Engineer: The target is thiamine-phosphate synthase from Bacillales: MIKQNNIKQQLEIYLVMGSQNCKHDPVETLKKAIQGGVTFFQFREKGKGSRTGEGKIELGLQLKEVCHQHGVPFIVNDDLGLAIELDADGLHIGQEDGDMKKIKDSLKSHQLFGVSTHNVKEALEAHRIGVDYIGVGPMFNTATKDDIEEVRGPVVIKEIREQLPDIPLVGIGGIKHDNASQVIEAGADGVAVISDIAQADVPMKAAEQILKDVIY

The starting design is a 72-residue minibinder: DREIRALARAAFQEVNAEKFELRDILRRLKRERKRLGSRGGRRAVRRLERAVLREFDELHQIQKELSEIIDA

Here is the predicted structure of the unmutated complex.
Amino acid sequence: MIKQNNIKQQLEIYLVMGSQNCKHDPVETLKKAIQGGVTFFQFREKGKGSRTGEGKIELGLQLKEVCHQHGVPFIVNDDLGLAIELDADGLHIGQEDGDMKKIKDSLKSHQLFGVSTHNVKEALEAHRIGVDYIGVGPMFNTATKDDIEEVRGPVVIKEIREQLPDIPLVGIGGIKHDNASQVIEAGADGVAVISDIAQADVPMKAAEQILKDVIY
Amino acid sequence: DREIRALARAAFQEVNAEKFELRDILRRLKRERKRLGSRGGRRAVRRLERAVLREFDELHQIQKELSEIIDA
Repeated sequence: MIKQNNIKQQLEIYLVMGSQNCKHDPVETLKKAIQGGVTFFQFREKGKGSRTGEGKIELGLQLKEVCHQHGVPFIVNDDLGLAIELDADGLHIGQEDGDMKKIKDSLKSHQLFGVSTHNVKEALEAHRIGVDYIGVGPMFNTATKDDIEEVRGPVVIKEIREQLPDIPLVGIGGIKHDNASQVIEAGADGVAVISDIAQADVPMKAAEQILKDVIY
Repeated sequence: DREIRALARAAFQEVNAEKFELRDILRRLKRERKRLGSRGGRRAVRRLERAVLREFDELHQIQKELSEIIDA
């Protein structure tokens, strides 16, 4: 029996990355990140410097194996075909990635489906379609002193929780070890991070810092 | 070897389940502490939070050791 019923617990620390995000080897980065507390993973291999074709498939299979050895769900970003080819545990899409209902209907019954949302309207639509979890963002702006002092994204989580108290939900966008607790306090089940872990000198330590902020 | 790694993978997942339960307890304790009006009540809840957090930290260290075996 797949443990899909505990997705809220598994969303706690959601790493999103591809090789193009990593300072070090992506396979070792993921191993160390999981060792540090990462509980959910999205393979997002695109843009400048990313692997393509067979190289992307091979990397995806390697990262999937690391995830599965530790009981971490392996999610593919955007690409339904890739999610099918890798036999991923699920797919995550944004608002611009196609017809949400049709994509959901193409997934196997045990595959997770996640959707990025930016407001209550989008969250309600995702819920009506029957997604397994939503991402809510951006939580924080690109780091500047003014943006750090003003936290507006977590308010959207509170608004969503007034309508959807139980939907599995992860905050995303600008989350670091020193602001993750605000996202949890607003009602998120977890936080999604990219560069704070993937580009860290020591990914395990970066993941542990996020974990401490989420737990504290 | 294969057998030890398989046991380590199973233990890793069991420890992970325990950590999630302790996190839920911590979050519930924090919510209750925020609702309490008395300083004595809040201090008592903080002591419980620290005890649960210490247990969480111990489980985390065990899980790191299991990960090293899995990845060996």

Where does it sit?

Analyst: Its two helices lie across a mostly helical site. Binder F12 rests against target I34 and H70, F20 against target Q9 and T39, and F56 against target L211 and I215. Binder R23 and K64 form salt bridges with target E12 and E208, respectively. Every structure and binding outcome here is computed rather than measured.

Engineer: What happens to binding in the E65P mutant?

Analyst: It is predicted to go up, making this the current lead. Neither side chain at this helix 2 position holds a target contact. Elsewhere, binder Q13, E21 and L53 gain target H70, Q9 and I215, respectively, while K64 leaves target M204. Proline usually strains helices, and the contacts don't explain why it helps here.

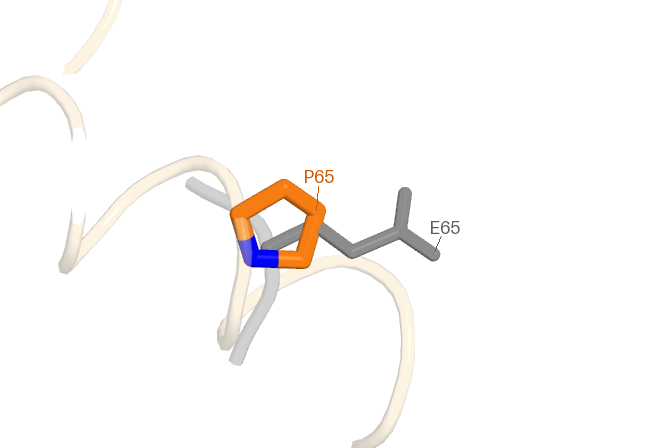
E65P, with the old side chain gray and the new one orange; target residues, otherwise blue, are too distant to appear. Only one of the repeated predictions is pictured each time, with dashes for its possible hydrogen bonds; the description keeps to bonds found in a majority of the models.

Engineer: Suppose we add R9Q, R23T and I62V. What happens?

Analyst: Predicted binding increases, and all three carry forward. In helix 1, the shorter T23 trades arginine's salt bridge with target E12 for a hydrogen bond, perhaps making room for binder F20, which now also meets E12. Binder position 9 still touches target Q69, and position 62 stays off the interface. No substitution can be credited alone.

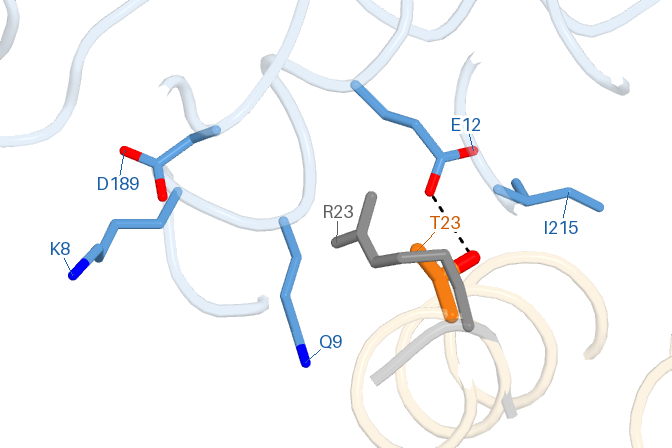
R23T beside target Q9, E12 and I215.

Engineer: Do F56Q and D71E strengthen or weaken the complex?

Analyst: They weaken it in the model. In helix 2, Q56 keeps target I215 but loses L211, while E71 adds target H70 and a hydrogen bond to Q35. Removing a ring from a hydrophobic patch plausibly outweighs those gains.

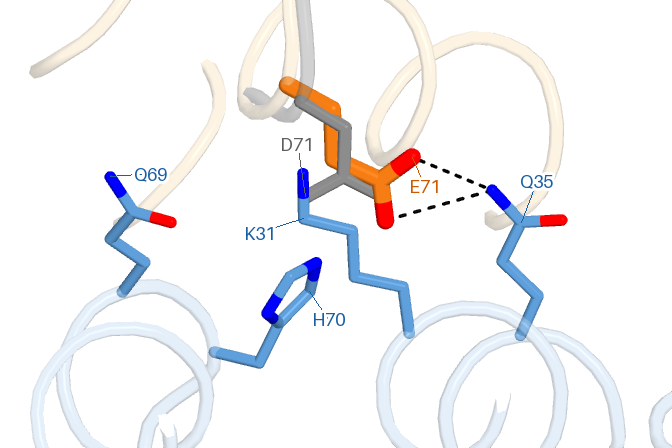
D71E beside target K31, Q35 and H70.

Engineer: What happens with T23H and H60Y?

Analyst: Predicted binding drops sharply. Both positions keep their hydrogen bonds, to target E12 and E208 respectively, but Y60 loses target G36 and binder R27 slips off target I184. The larger side chains may fit poorly.

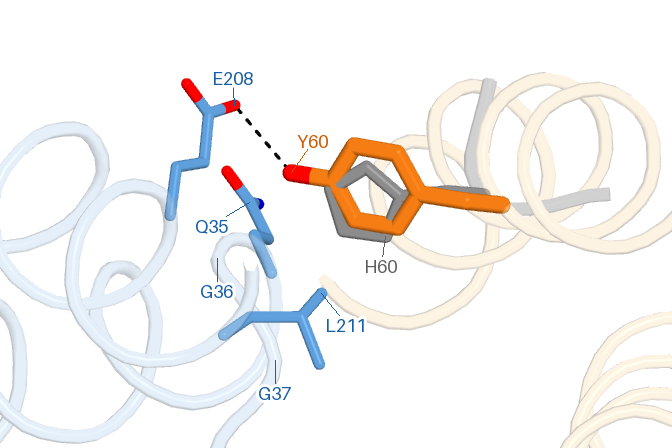
H60Y near target G36, E208 and L211.

Engineer: Suppose we introduce F12D, A17I and K64E?

Analyst: Computed binding decreases greatly, and no reliable pose emerges. E64 probably repels target E208, the lysine's former partner, while D12 puts charge where a ring met target I34 and H70. Binder A17 had no stable contact to lose.

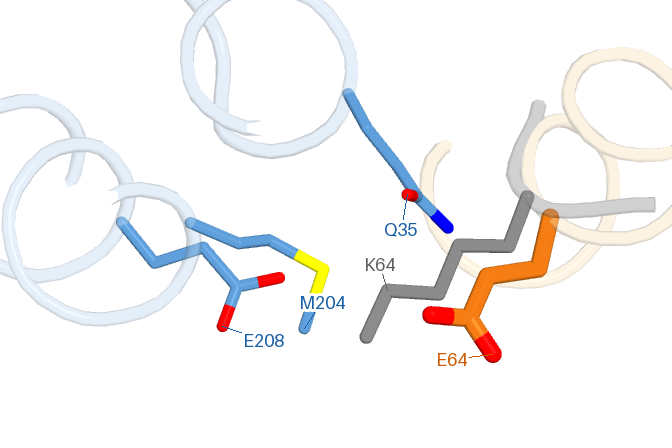
K64E, overlaid on the earlier design's pose, near target Q35, M204 and E208.

Engineer: Do N16Q and D71L strengthen or weaken the complex?

Analyst: They are predicted to strengthen it, and both join the current lead. Near the binder's end, L71 keeps target K31 and adds H70, while binder S67 gains hydrogen bonds to target Q35 and H70. Position 16 merely shifts from grazing target H70 to grazing T39. Leucine may suit the lysine's hydrocarbon stem and the histidine ring, though its effect isn't isolated.

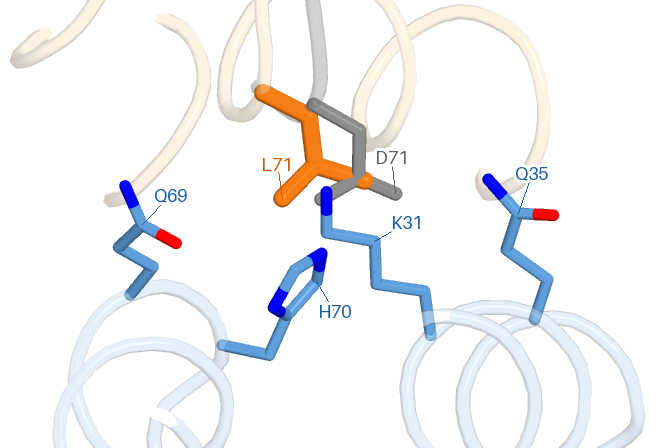
D71L beside target K31, Q35 and H70.

Engineer: What happens in the F12M, E21L mutant?

Analyst: Binding is expected to fall steeply. M12 only brushes target H70, where phenylalanine packed, and L21 cannot keep glutamate's hydrogen bond to target Q9. Either helix 1 loss could matter.

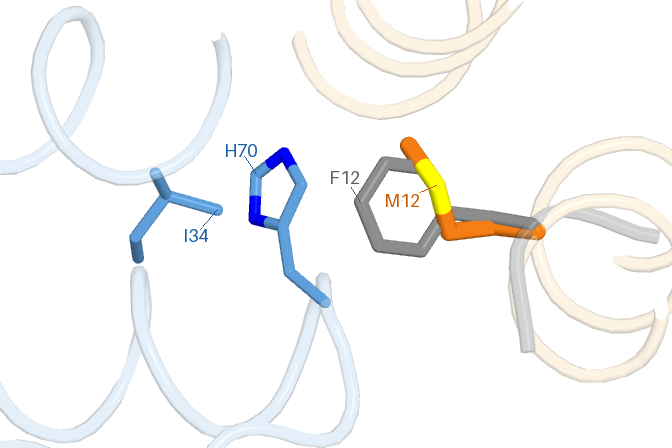
F12M near target I34 and H70.

Engineer: And if we introduce Q13A?

Analyst: Predicted binding stays put, so the current lead stands. Alanine gives up the contact with target loop residue G71, which therefore seems dispensable.

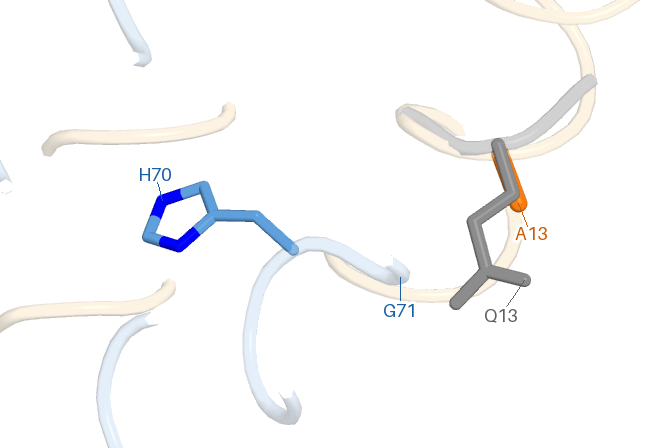
Q13A near target H70 and G71.

Engineer: Does E21D strengthen or weaken the complex?

Analyst: Neither, by the prediction. The shorter carboxylate side chain still hydrogen-bonds to target Q9, so either length appears to serve.

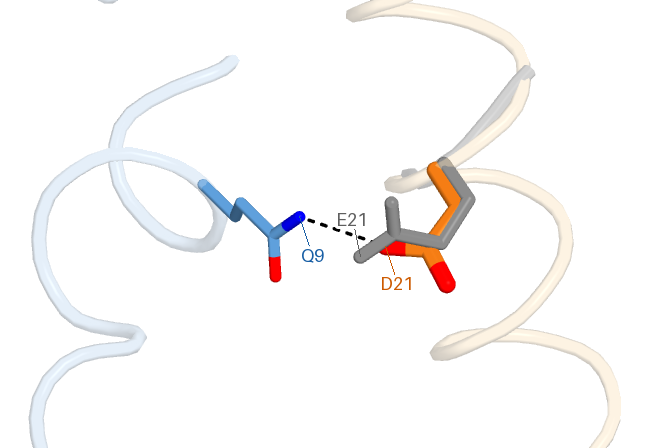
E21D beside target Q9.

Engineer: What happens to binding with K30Y?

Analyst: It likely holds level in the model. Tyrosine replaces the salt bridge to target E185 with a hydrogen bond and still lies against target Y216, though without the backbone bond. A positive charge seems optional here, but the current lead keeps lysine.

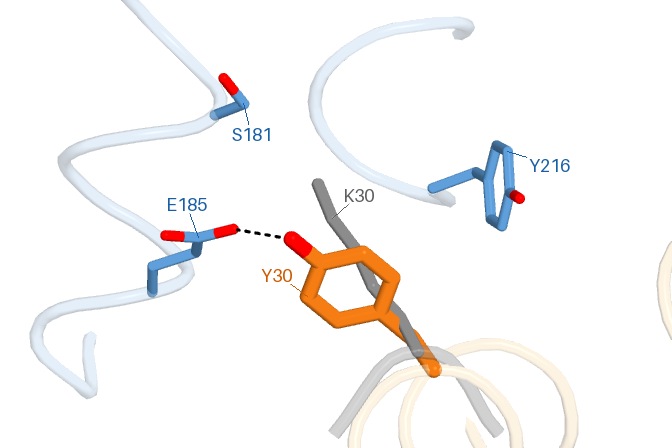
K30Y beside target E185 and Y216.

Engineer: Suppose we introduce R27P, F56W and I70M?

Analyst: Predicted binding decreases greatly. Binder R27 lay against target I184 and hydrogen-bonded to the backbone of D189 and V214. Proline loses all of that and may distort helix 1. W56 and M70 keep their positions' partners, so R27P is the main suspect.

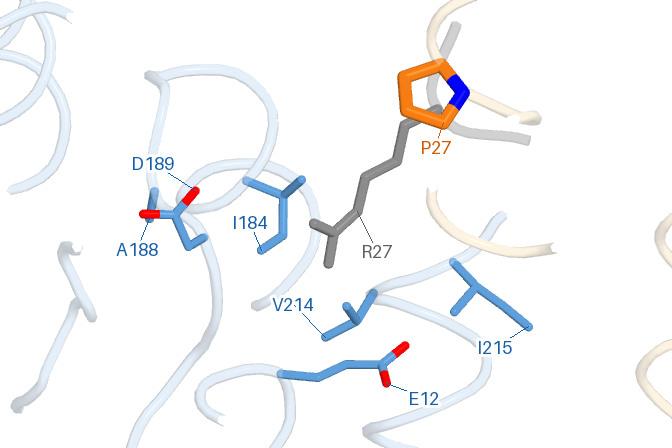
R27P near target I184, D189 and V214.

Engineer: Do R27L and K30Y strengthen or weaken the complex?

Analyst: They weaken the modelled complex severely. L27 makes no lasting target contact, while Y30 hydrogen-bonds to target E185. Since K30Y alone changes little, R27L is the likely cause. Leucine suits helices, so the problem it shares with proline is probably the loss of arginine's reach and hydrogen-bond donors.

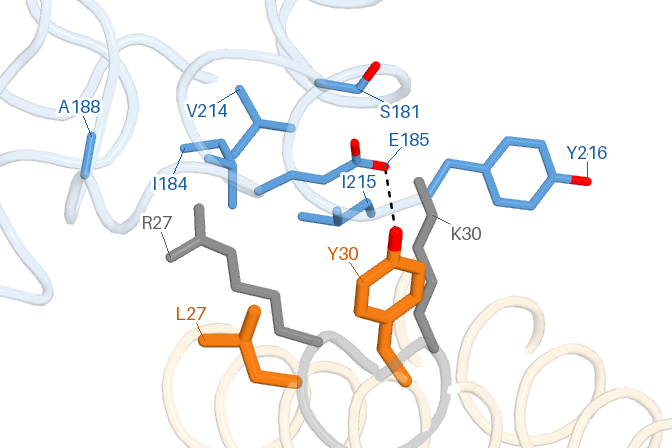
R27L and K30Y near target I184, E185, V214 and Y216.

Engineer: What happens in the Q13R, F56H mutant?

Analyst: Binding is expected to stay about the same. R13 keeps target G71 and adds a hydrogen bond to the backbone of target H68, without evident benefit. Histidine's ring still spans target L211 and I215.

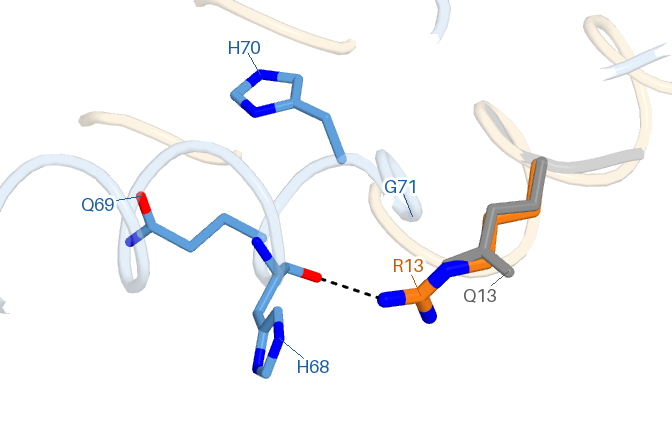
Q13R beside target H68 and G71.

Engineer: And if we introduce Q13R, R28A and L71N?

Analyst: Computed binding stays put. R13 again reaches the target H68 backbone, and position 28 remains off the interface. N71 keeps target K31 but loses H70, suggesting that leucine is not essential, unless the other changes compensate.

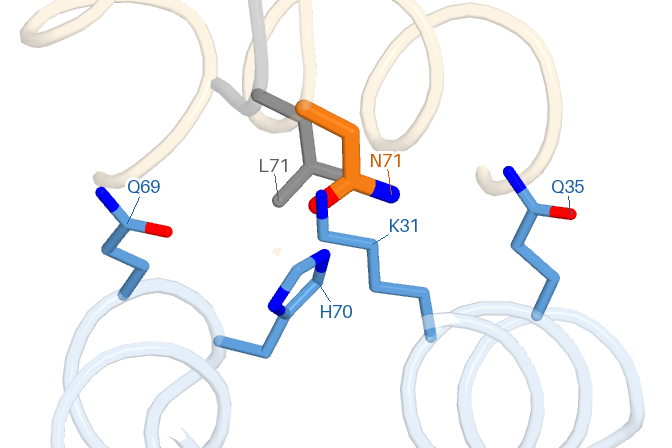
L71N near target K31 and H70.

Engineer: Does I70N strengthen or weaken the complex?

Analyst: It is predicted to weaken it. Near the end of helix 2, isoleucine covered target Q69 and H70. Asparagine bonds to the Q69 backbone but loses H70, so nonpolar packing appears worth more here than a hydrogen bond.

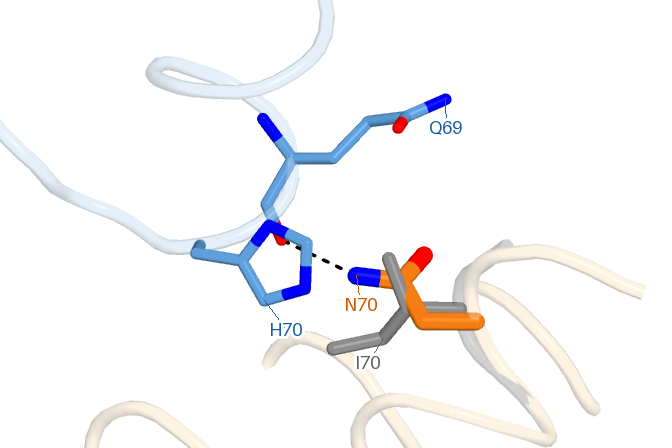
I70N beside target Q69 and H70.

Engineer: What happens with L26I and S67N?

Analyst: Predicted binding goes down. I26 only skims target I215, which leucine pressed against. N67 keeps the hydrogen bond to target H70 but loses the one to Q35. Both positions may depend on exact side-chain shape, though their effects aren't separated.

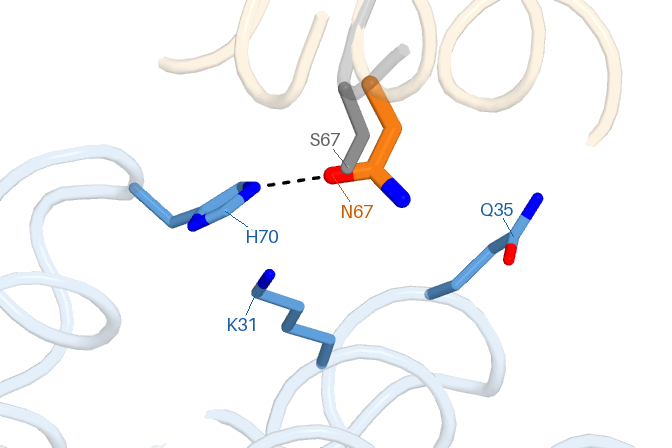
S67N beside target Q35 and H70.

Engineer: Suppose we combine Q13A and F56H?

Analyst: Modelled binding stays put, and neither is kept. A13 again lets go of target G71, while H56 retains target L211 and I215. Since Q13A alone is neutral, histidine seems an adequate substitute for phenylalanine.

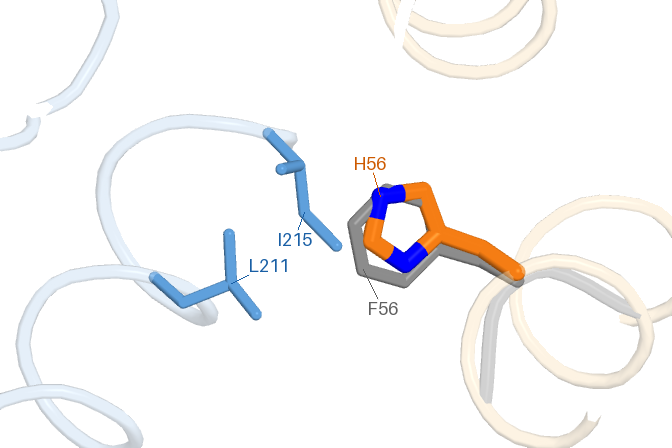
F56H beside target L211 and I215.

Engineer: Which design comes out best overall?

Analyst: The one carrying R9Q, N16Q, R23T, I62V, E65P and D71L. It has a confidently modelled interface and is predicted to bind far better than the start: DREIRALAQAAFQEVQAEKFELTDILRRLKRERKRLGSRGGRRAVRRLERAVLREFDELHQVQKPLSEIILA

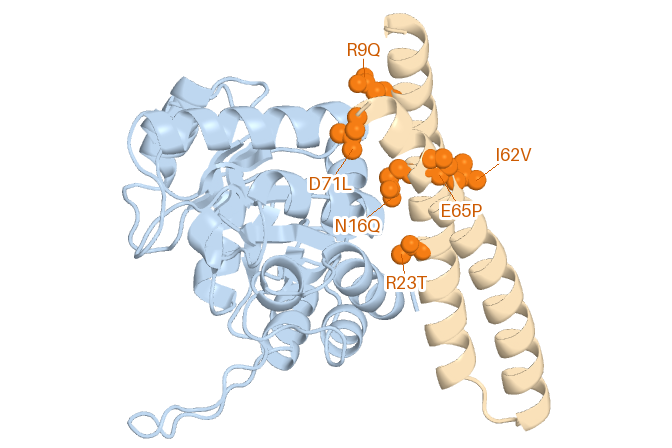
The final complex, with the target pale blue, the binder pale orange and side chains that differ from the start as orange spheres.

Engineer: What does this target want from a binder?

Analyst: The predictions most clearly favor arginine at binder position 27, reaching the backbone of target D189 and V214, and a nonpolar side chain like isoleucine at 70, against target H70. Combined substitutions suggest a ring at 56 over target L211 and I215, phenylalanine at 12 against target H70, and leucine at 26 against target I215. Binder F20 sits against the target throughout but is never varied.

Among polar residues, they favor binder T23 beside target E12, H60 and K64 beside target E208, S67 between target Q35 and H70, and either acid at 21 for target Q9. Binder positions 13, 30 and 71 allow some variety. The predictions argue against proline or leucine at 27 and asparagine at 70 and, less certainly, against acids at 12 and 64, glutamine at 56, and histidine at 23 paired with tyrosine at 60.